The target is an Xcc1710-like domain-containing protein from Burkholderiaceae, possibly one domain of a longer chain. Its site combines a helical stretch near the N-terminus with a loop and neighbouring helix and strand segments further along.

Target sequence: MPDRAERTNPSRSSRSLSNLLSRRRHPLSIPSASGRESPKVKLHQDPSQALNTVTGYGPGYIEINKTRHNHSVIVAPEGEIQAWPVSAFDALEPAHFEALRALDPEVVIFGSGERLRFAHPRLTASLTSTRIGVDSMDTQAACRTYNILMSEGRRVVLVVLVDNGTPE

The starting design, an 84-residue minibinder: NPSPEEIEEYRRKIQRFFRRHEELLERIMPPEAAGEAEYLAEQVLFTFAARGMSIEEALHRAAEQLRQYGYPEELVRLFERELQ

Folding the sequences together gives this model.
């Protein structure tokens, strides 16, 4: 926060995006390992069997509860795995993130694919303006972060882009 | 590796930069865009620096991201000059 009171009214909450960044520092202290490995990655499932767990990922898929999905997904700790109706980073629209509000997330982890790519703030503004953080990560980091936060009982929602890329 | 304290220091420097240039930014970009640019710059800094990138390189990446997303070059060059 600035060290001086803003000249604007206290109702500057429309700019709360800065405040979310100041809080995000703590949740993002978990570093990603190496992101160069692109083949299959298998994660051990948490003994907490009621919670949706990422158990693997690779080119063109993500595995939740040992079930493979060949499309982008929305994952919450409980409930069914939903399809996320976007298959490319440059096709993202605000509605794709706005829809996540119905899951009442405390934080959203956005897995942008093999490479880290930052969601444009305009895309996530409806969430971040109400203090729901959205953190961009490559898929490996996103999946690991989701499993950790989920196992800690946090209301985390994971959205992962799964590219329909052709194996050329 | 930058410490958490160093990262927070530079996050606050980004906030002060945007506050310092508020009048200019109001003239060169749409409403709300300055807040969007600030959020993006802080997010990029934190994301890379927390993963071990030097503050200098993380700030360079933030400037590149602002440029890639089409924010005015006047903003980007001022950011590069004052934060690097």
């Amino acid at each position: 926060m600035p060290d001086r009171a803003e000249r604007t009214n206290p109702s500057r909450s429309s700019r709360s995006l800065s405040n979310l960044l100041s809080r995000r520092r703590h949740p993002l202290s978990i570093p990603s390992a190496s992101g160069r490995e692109s083949p299959k990655v298998k994660l051990h499932q948490d003994p907490s069997q009621a919670l949706n767990t990422v158990t693997g990922y690779g080119p063109g898929y993500i595995e939740i509860n040992k079930t493979r999905h060949n499309h982008s997904v929305i994952v919450a700790p409980e409930g069914e795995i939903q399809a996320w109706p976007v298959s490319a980073f440059d096709a993202l629209e605000p509605a794709h993130f706005e829809a996540l509000r119905a899951l009442d997330p405390e934080v959203v982890i956005f897995g942008s694919g093999e490479r880290l790519r930052f969601a444009h703030p305009r895309l996530t503004a409806s969430l971040t303006s109400t203090r729901i953080g959205v953190d961009s990560m490559d898929t490996q980091a996103a999946c690991r972060t989701y499993n950790i936060l989920m196992s800690e009982g946090r209301r985390v929602v994971l959205v992962v882009l799964v590219d329909n890329g052709t194996p050329e | 590796n930058p410490s958490p304290e160093e990262i927070e220091e530079y996050r606050r420097k980004i906030q002060r930069f945007f506050r310092r240039h508020e009048e200019l930014l109001e003239r060169i970009m749409p409403p709300e865009a300055a807040g969007e640019a600030e959020y993006l710059a802080e997010q990029v800094l934190f994301t890379f620096a927390a993963r071990g990138m030097s503050i200098e390189e993380a700030l360079h990446r933030a400037a590149e991201q602002l440029r890639q997303y089409g924010y005015p070059e006047e903003l980007v060059r001022l950011f590069e000059r004052e934060l690097q």

Binder helix 2 lay across target L116, F118 and P121 and reached L17 and L21, while helix 3 met F118 and H120. Every structure and binding outcome here was computed, not measured. Each candidate was made from the incumbent, the best design so far, and compared with it. Mutations always refer to the binder.

## Candidate 1

The takeaway for E8→D + V44→W + Y69→H + Y71→Q: predicted binding deteriorated sharply. No reliable pose emerged. Binder V44 had rested against target F118, and Y69 had hydrogen-bonded to the F118 backbone while leaning on H120. E8 and Y71 had made little or no contact. Crowding at 44 and lost reach at 69 were both plausible, but could not be separated.

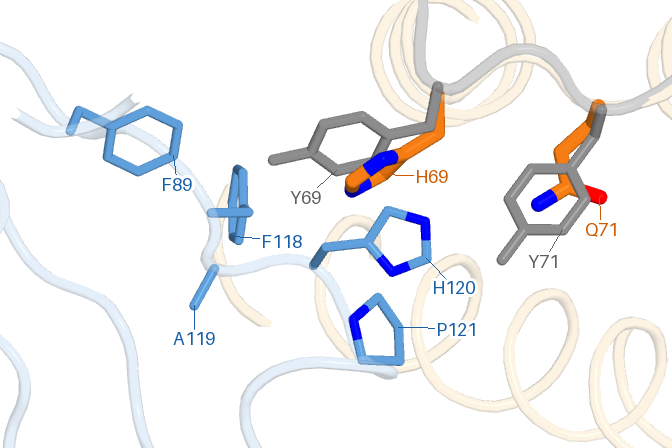
Y69→H + Y71→Q overlaid on the earlier pose near target F118 and H120, with old side chains gray, new ones orange and target residues blue. Here and below, any dashes link polar atoms that lie close in one sampled model; some don't hold up in repeat predictions, and the text doesn't count them.

## Candidate 2

The E8→Q + Y39→F + E42→K + Q65→D variant fell far short of the incumbent in predicted binding. Its placement was uncertain. Binder Y39 had touched target L17, L21, P121 and T128 and hydrogen-bonded to the V134 backbone, a bond that a phenylalanine side chain cannot make. Aspartate at 65 also put a charge where glutamine had lain against F118. Either might have hurt.

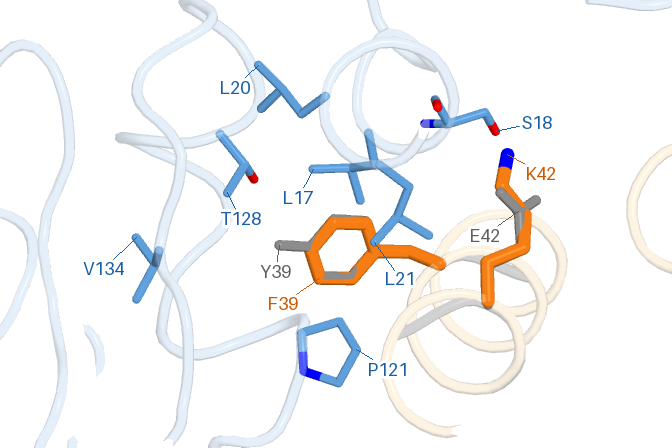
Y39→F + E42→K overlaid on the earlier pose near target L17, S18, L21 and V134.

## Candidate 3

When it came to Q15→E + R19→E + E36→Q + F48→Y, modelled binding got worse. The pose shifted, and binder Q36 kept contact with target P121 but lost the glutamate's salt bridge to R122. Y48 covered L116 and F118 as phenylalanine had, while E15 and E19 made no lasting contact. The lost charge pair was one possible cause.

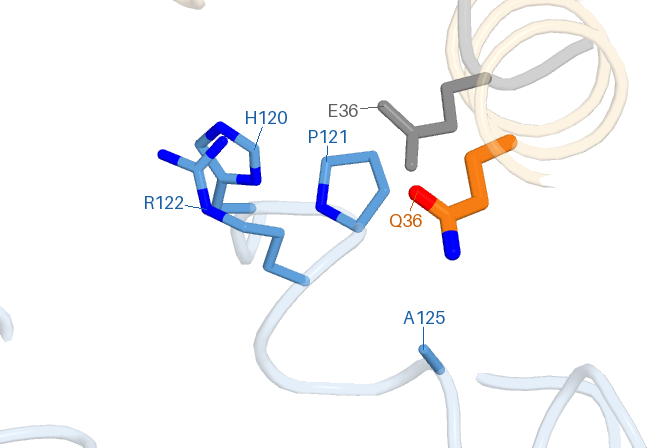
E36→Q beside target P121 and R122.

## Candidate 4

The effect of R11→K + R19→A + L40→G + Y71→F was a large drop in predicted binding. The binder could no longer be placed reliably. Of these residues, only L40 had been in firm contact, against target P121. Glycine removes that side chain and tends to weaken helices, making it the main suspect, though it was never tested alone.

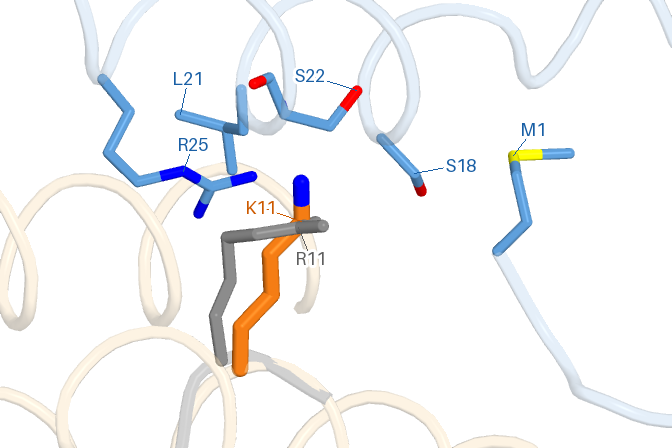
R11→K overlaid on the earlier pose near target L21, S22 and R25.

## Candidate 5

For T47→D, the takeaway was much poorer computed binding. Binder T47 had sat against target F118, and the variant had no dependable pose. Aspartate lacks threonine's methyl group and is costly to pull out of water, so it probably suited that aromatic surface badly.

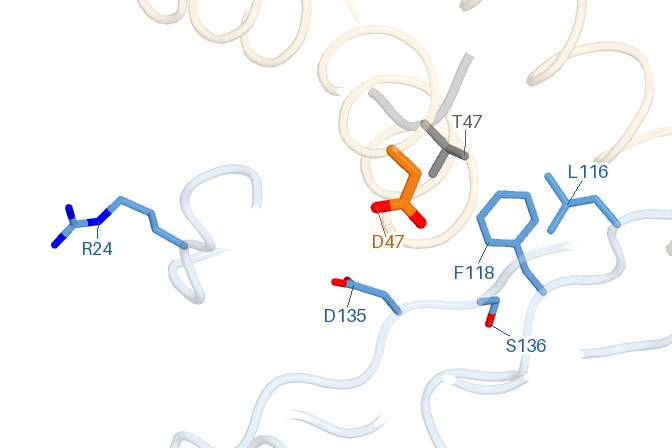
T47→D near target L116, F118 and D135.

## Candidate 6

The Q43→Y variant badly underperformed the incumbent in predicted binding. Binder Q43 had lain against target F118 and hydrogen-bonded to the V134 backbone. No convincing complex formed with tyrosine, perhaps because a rigid ring could not fit where a slender, flexible chain had.

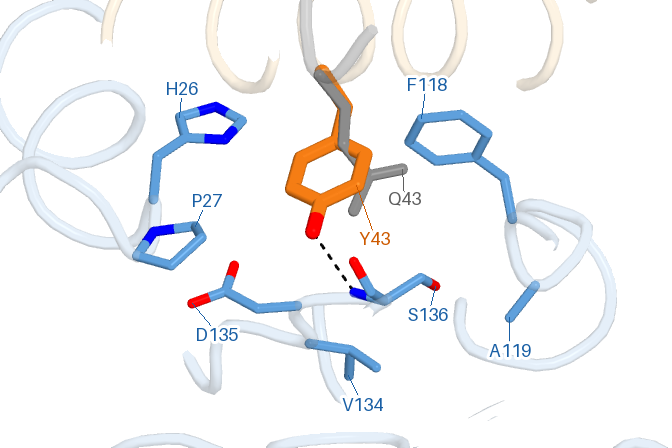
Q43→Y near target F118 and V134.

## Candidate 7

With R11→L, modelled binding got better. Arginine in binder helix 1 had grazed target L21, S22 and R25, and leucine only grazed S18 and L21, so direct contacts explained little. Removing a positive charge near R25 may have helped, as may the accompanying shift in pose. This became the incumbent, and L11 was carried forward.

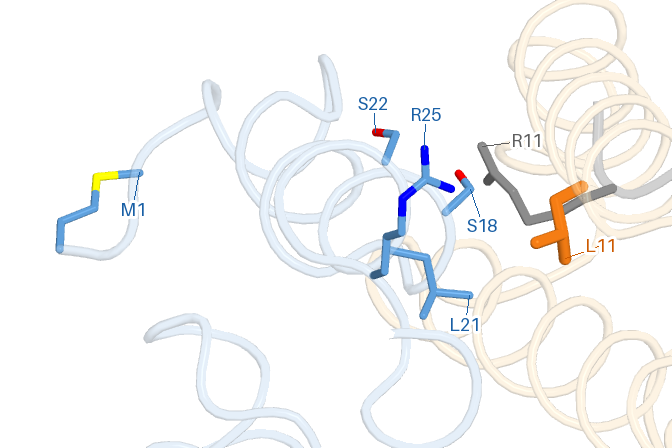
R11→L near target S18, L21, S22 and R25.

## Candidate 8

The effect of Y69→I was a steep fall in expected binding. The pose became unreliable. Isoleucine has neither the hydroxyl for binder Y69's hydrogen bond to the target F118 backbone nor the flat ring that lay against H120. Hydrophobicity alone apparently could not replace them.

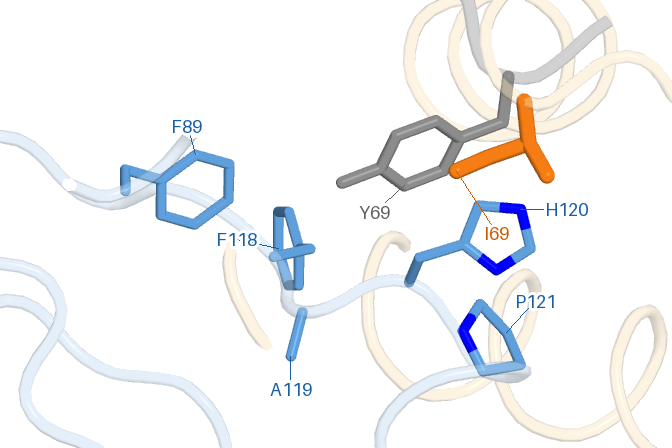
Y69→I near target F118, A119 and H120.

## Candidate 9

The upshot of E42→Y: predicted binding deteriorated. In the incumbent's shifted pose, binder E42 had hydrogen-bonded to target S16 and the backbone of L17 and S18, also nestling against the latter two. Tyrosine lay against S18 and S22 instead, and the pose moved again. Its new packing apparently did not repay the lost polar contacts.

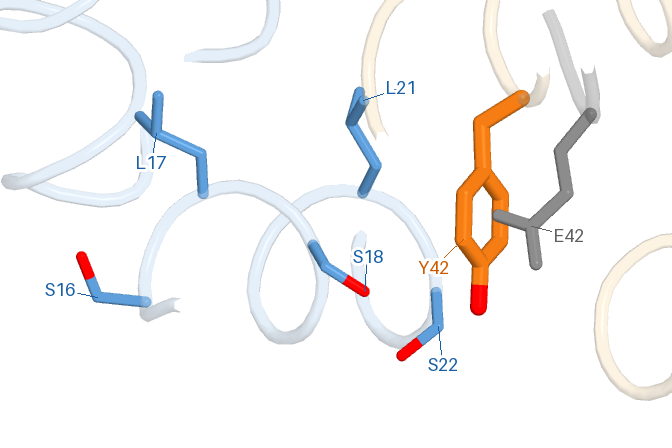
E42→Y near target S16, L17, S18 and S22.

## Candidate 10

The Q43→L + F48→M + A50→R + R51→M variant outperformed the incumbent in predicted binding. Binder L43 gave up the hydrogen bond to target V134 but stayed on F118, and M48 still covered L116 and F118. R51, which by then only brushed M137 and A141, became a methionine resting on L116. R50 lightly touched P27, where alanine had made no lasting contact.

Binder Y69 also gained contact with target A119 and a hydrogen bond to the H120 backbone. A more hydrophobic surface around L116 and F118 was a plausible explanation, though no single mutation could take the credit. All four went into the new incumbent.

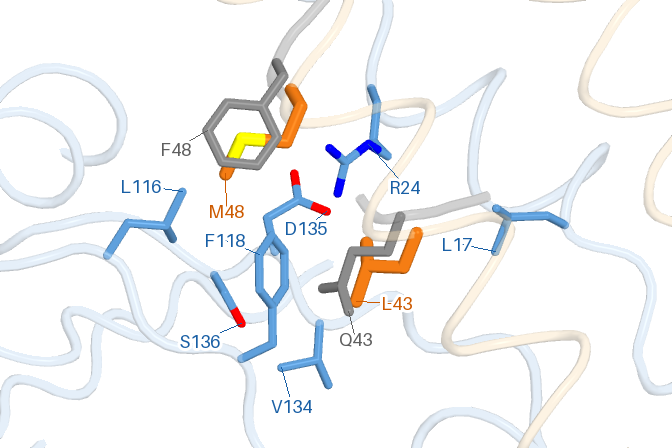
Q43→L + F48→M near target L116, F118 and V134.

## Candidate 11

As for L43→F, computed binding got much worse. Leucine's contact with target F118 gave way to an unresolved pose. Both aromatics tried at binder position 43 had now fared badly, while glutamine and leucine were accommodated, suggesting a limit on size or shape more than on polarity.

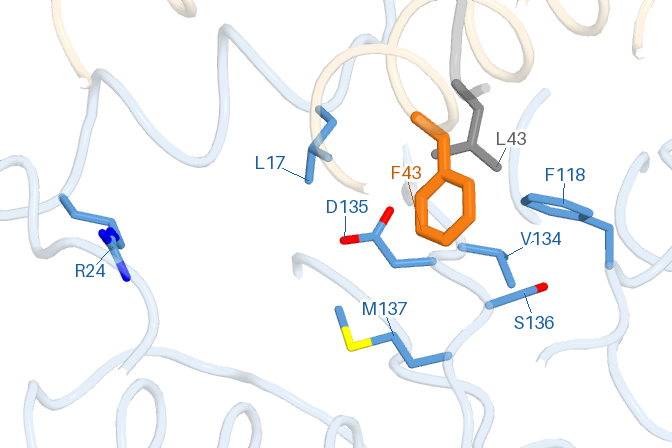
L43→F near target F118, V134 and S136.

## Candidate 12

The effect of V44→F was a large reduction in modelled binding. Binder V44 had fitted against target F118, and with phenylalanine no trustworthy pose remained. The bigger ring probably crowded F118, which would also fit the result with tryptophan in candidate 1.

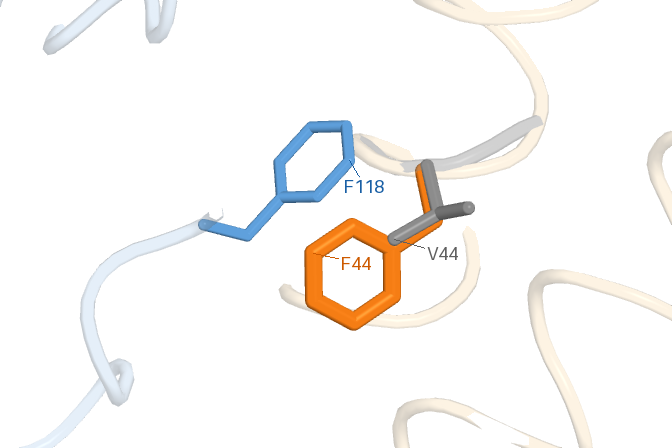
V44→F overlaid on the earlier pose beside target F118.

## Candidate 13

The takeaway for M48→Y: predicted binding improved. Both binder residues lay against target L116 and F118, so the partners alone did not explain the gain. A broad, rigid ring may have covered them better than flexible methionine. Y48 joined the incumbent. It had also appeared in candidate 3, suggesting that the loss there came from the other mutations or the different background.

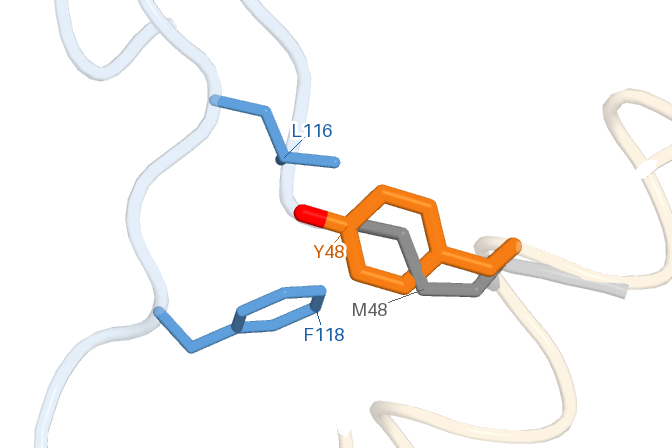
M48→Y against target L116 and F118.

## Candidate 14

The F18→D + T47→L + Y69→N + Y71→S variant trailed the incumbent by a wide margin in predicted binding. It had no reliable pose. The mutations replaced binder T47 on target F118, Y69 along the F118–H120 backbone, and Y71, which now hydrogen-bonded to H120. Binder F18 had no lasting target contact, but a charge there might have disturbed the fold. The blame could not be apportioned.

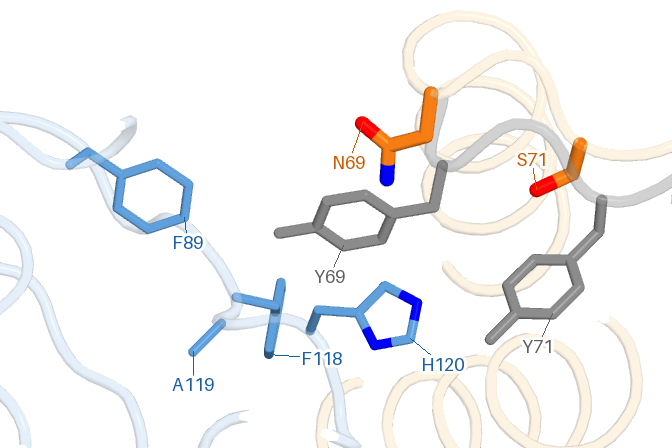
Y69→N + Y71→S overlaid on the earlier pose near target F118, A119 and H120.

## Candidate 15

When it came to Q15→Y, expected binding got far worse. Binder Q15 had no persistent contact with the target, yet tyrosine left the pose in doubt. The contacts offered no explanation.

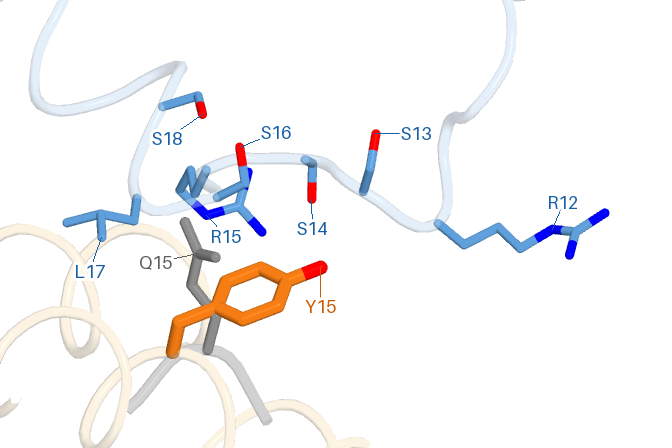
Q15→Y near target R12, R15 and S18.

## Candidate 16

The effect of E36→N was a major loss of predicted binding. No credible pose was found. Binder E36 had still rested on target P121, although its salt bridge to R122 was already gone. Asparagine is shorter and less helix-friendly than glutamate or glutamine, both of which had reached P121, so reach or helix stability may have mattered.

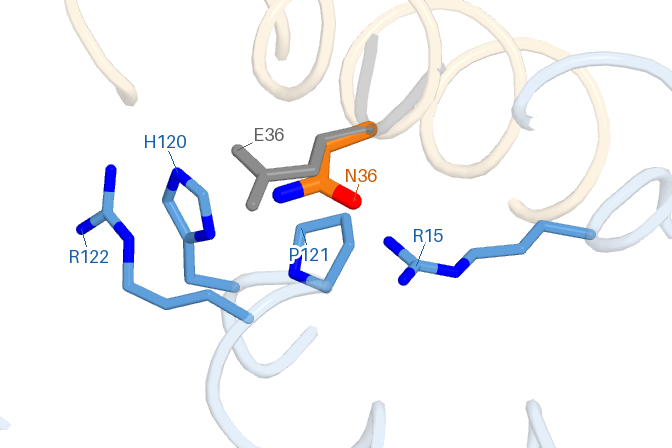
E36→N overlaid on the earlier pose near target P121 and R122.

## Candidate 17

The upshot of Y69→R: modelled binding deteriorated severely. Binder Y69 had hydrogen-bonded to the backbone of target F118 and H120 and lain against A119 and H120. The variant adopted a different pose, in which arginine merely grazed I148. Length and hydrogen-bond donors were apparently no substitute for tyrosine's geometry.

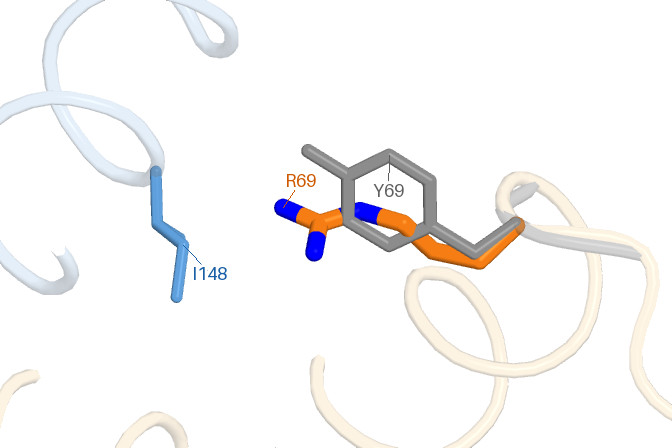
Y69→R near target I148, with the old binder overlaid on the new pose.

## Candidate 18

The E42→R variant roughly matched the incumbent in predicted binding. By then binder E42 only rested against target L17, without its earlier hydrogen bonds. Arginine brushed R12 in a shifted pose. Having fewer polar contacts to lose may explain why a charge reversal was tolerated here when tyrosine had been costly earlier. The incumbent kept E42.

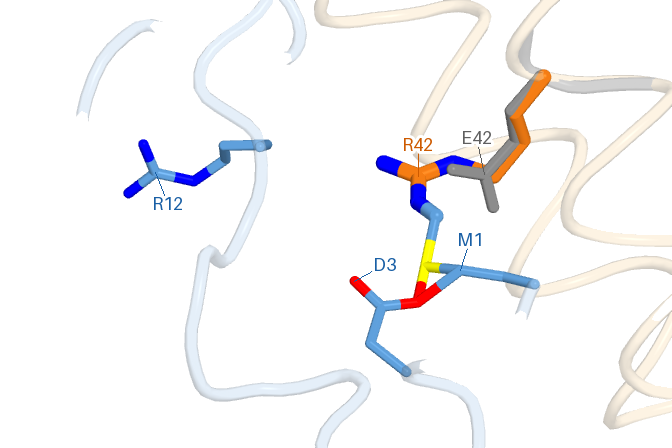
E42→R near target R12, with the old binder overlaid on the new pose.

## The best design

Candidate 13 was the overall best, with far better predicted binding than the start and a confidently modelled interface. Its net changes were R11→L + Q43→L + F48→Y + A50→R + R51→M.

Final sequence: NPSPEEIEEYLRKIQRFFRRHEELLERIMPPEAAGEAEYLAELVLFTYARMGMSIEEALHRAAEQLRQYGYPEELVRLFERELQ

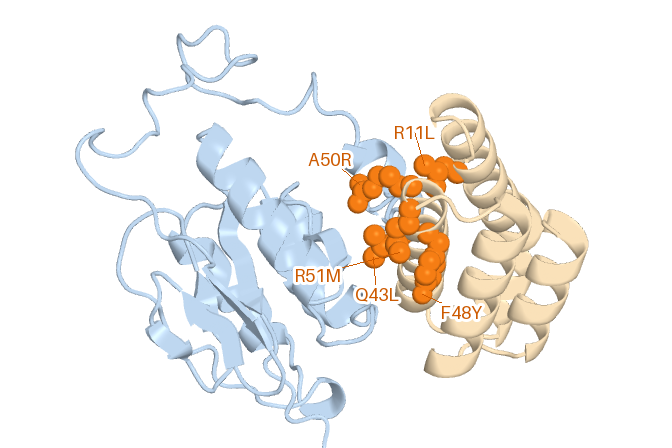
The whole final complex, with the target pale blue, the binder pale orange and side chains that differ from the start as orange spheres.

## What the target wants

The predictions favored a close-fitting, uncharged surface around target F118, built from binder L43, V44, T47, Y48 and Q65. Leucine suited 43 and compact valine suited 44, while aromatics at either fared badly, as did aspartate at 47. The place for a ring was 48, where tyrosine beat methionine and also covered target L116, a residue that M51 had reached when introduced.

Along target F118–H120, the models favored tyrosine at binder 69, combining ring packing with backbone hydrogen bonds, and neither isoleucine nor arginine could replace it. Binder Y71 added a hydrogen bond to H120. Target P121 was covered by binder E36, Y39 and L40, where asparagine at 36 was one to avoid. The evidence for keeping 39, 40, 65 and 71 came only from contacts and combined mutations.

Toward the target's N-terminus, binder F46 lay on L17 and L21, and binder E38 formed a salt bridge with R12, though neither was varied. Position 42 accepted either charge in the final background. On this side, the predictions favored leucine over arginine at binder 11 and argued against tyrosine at 15 or 42.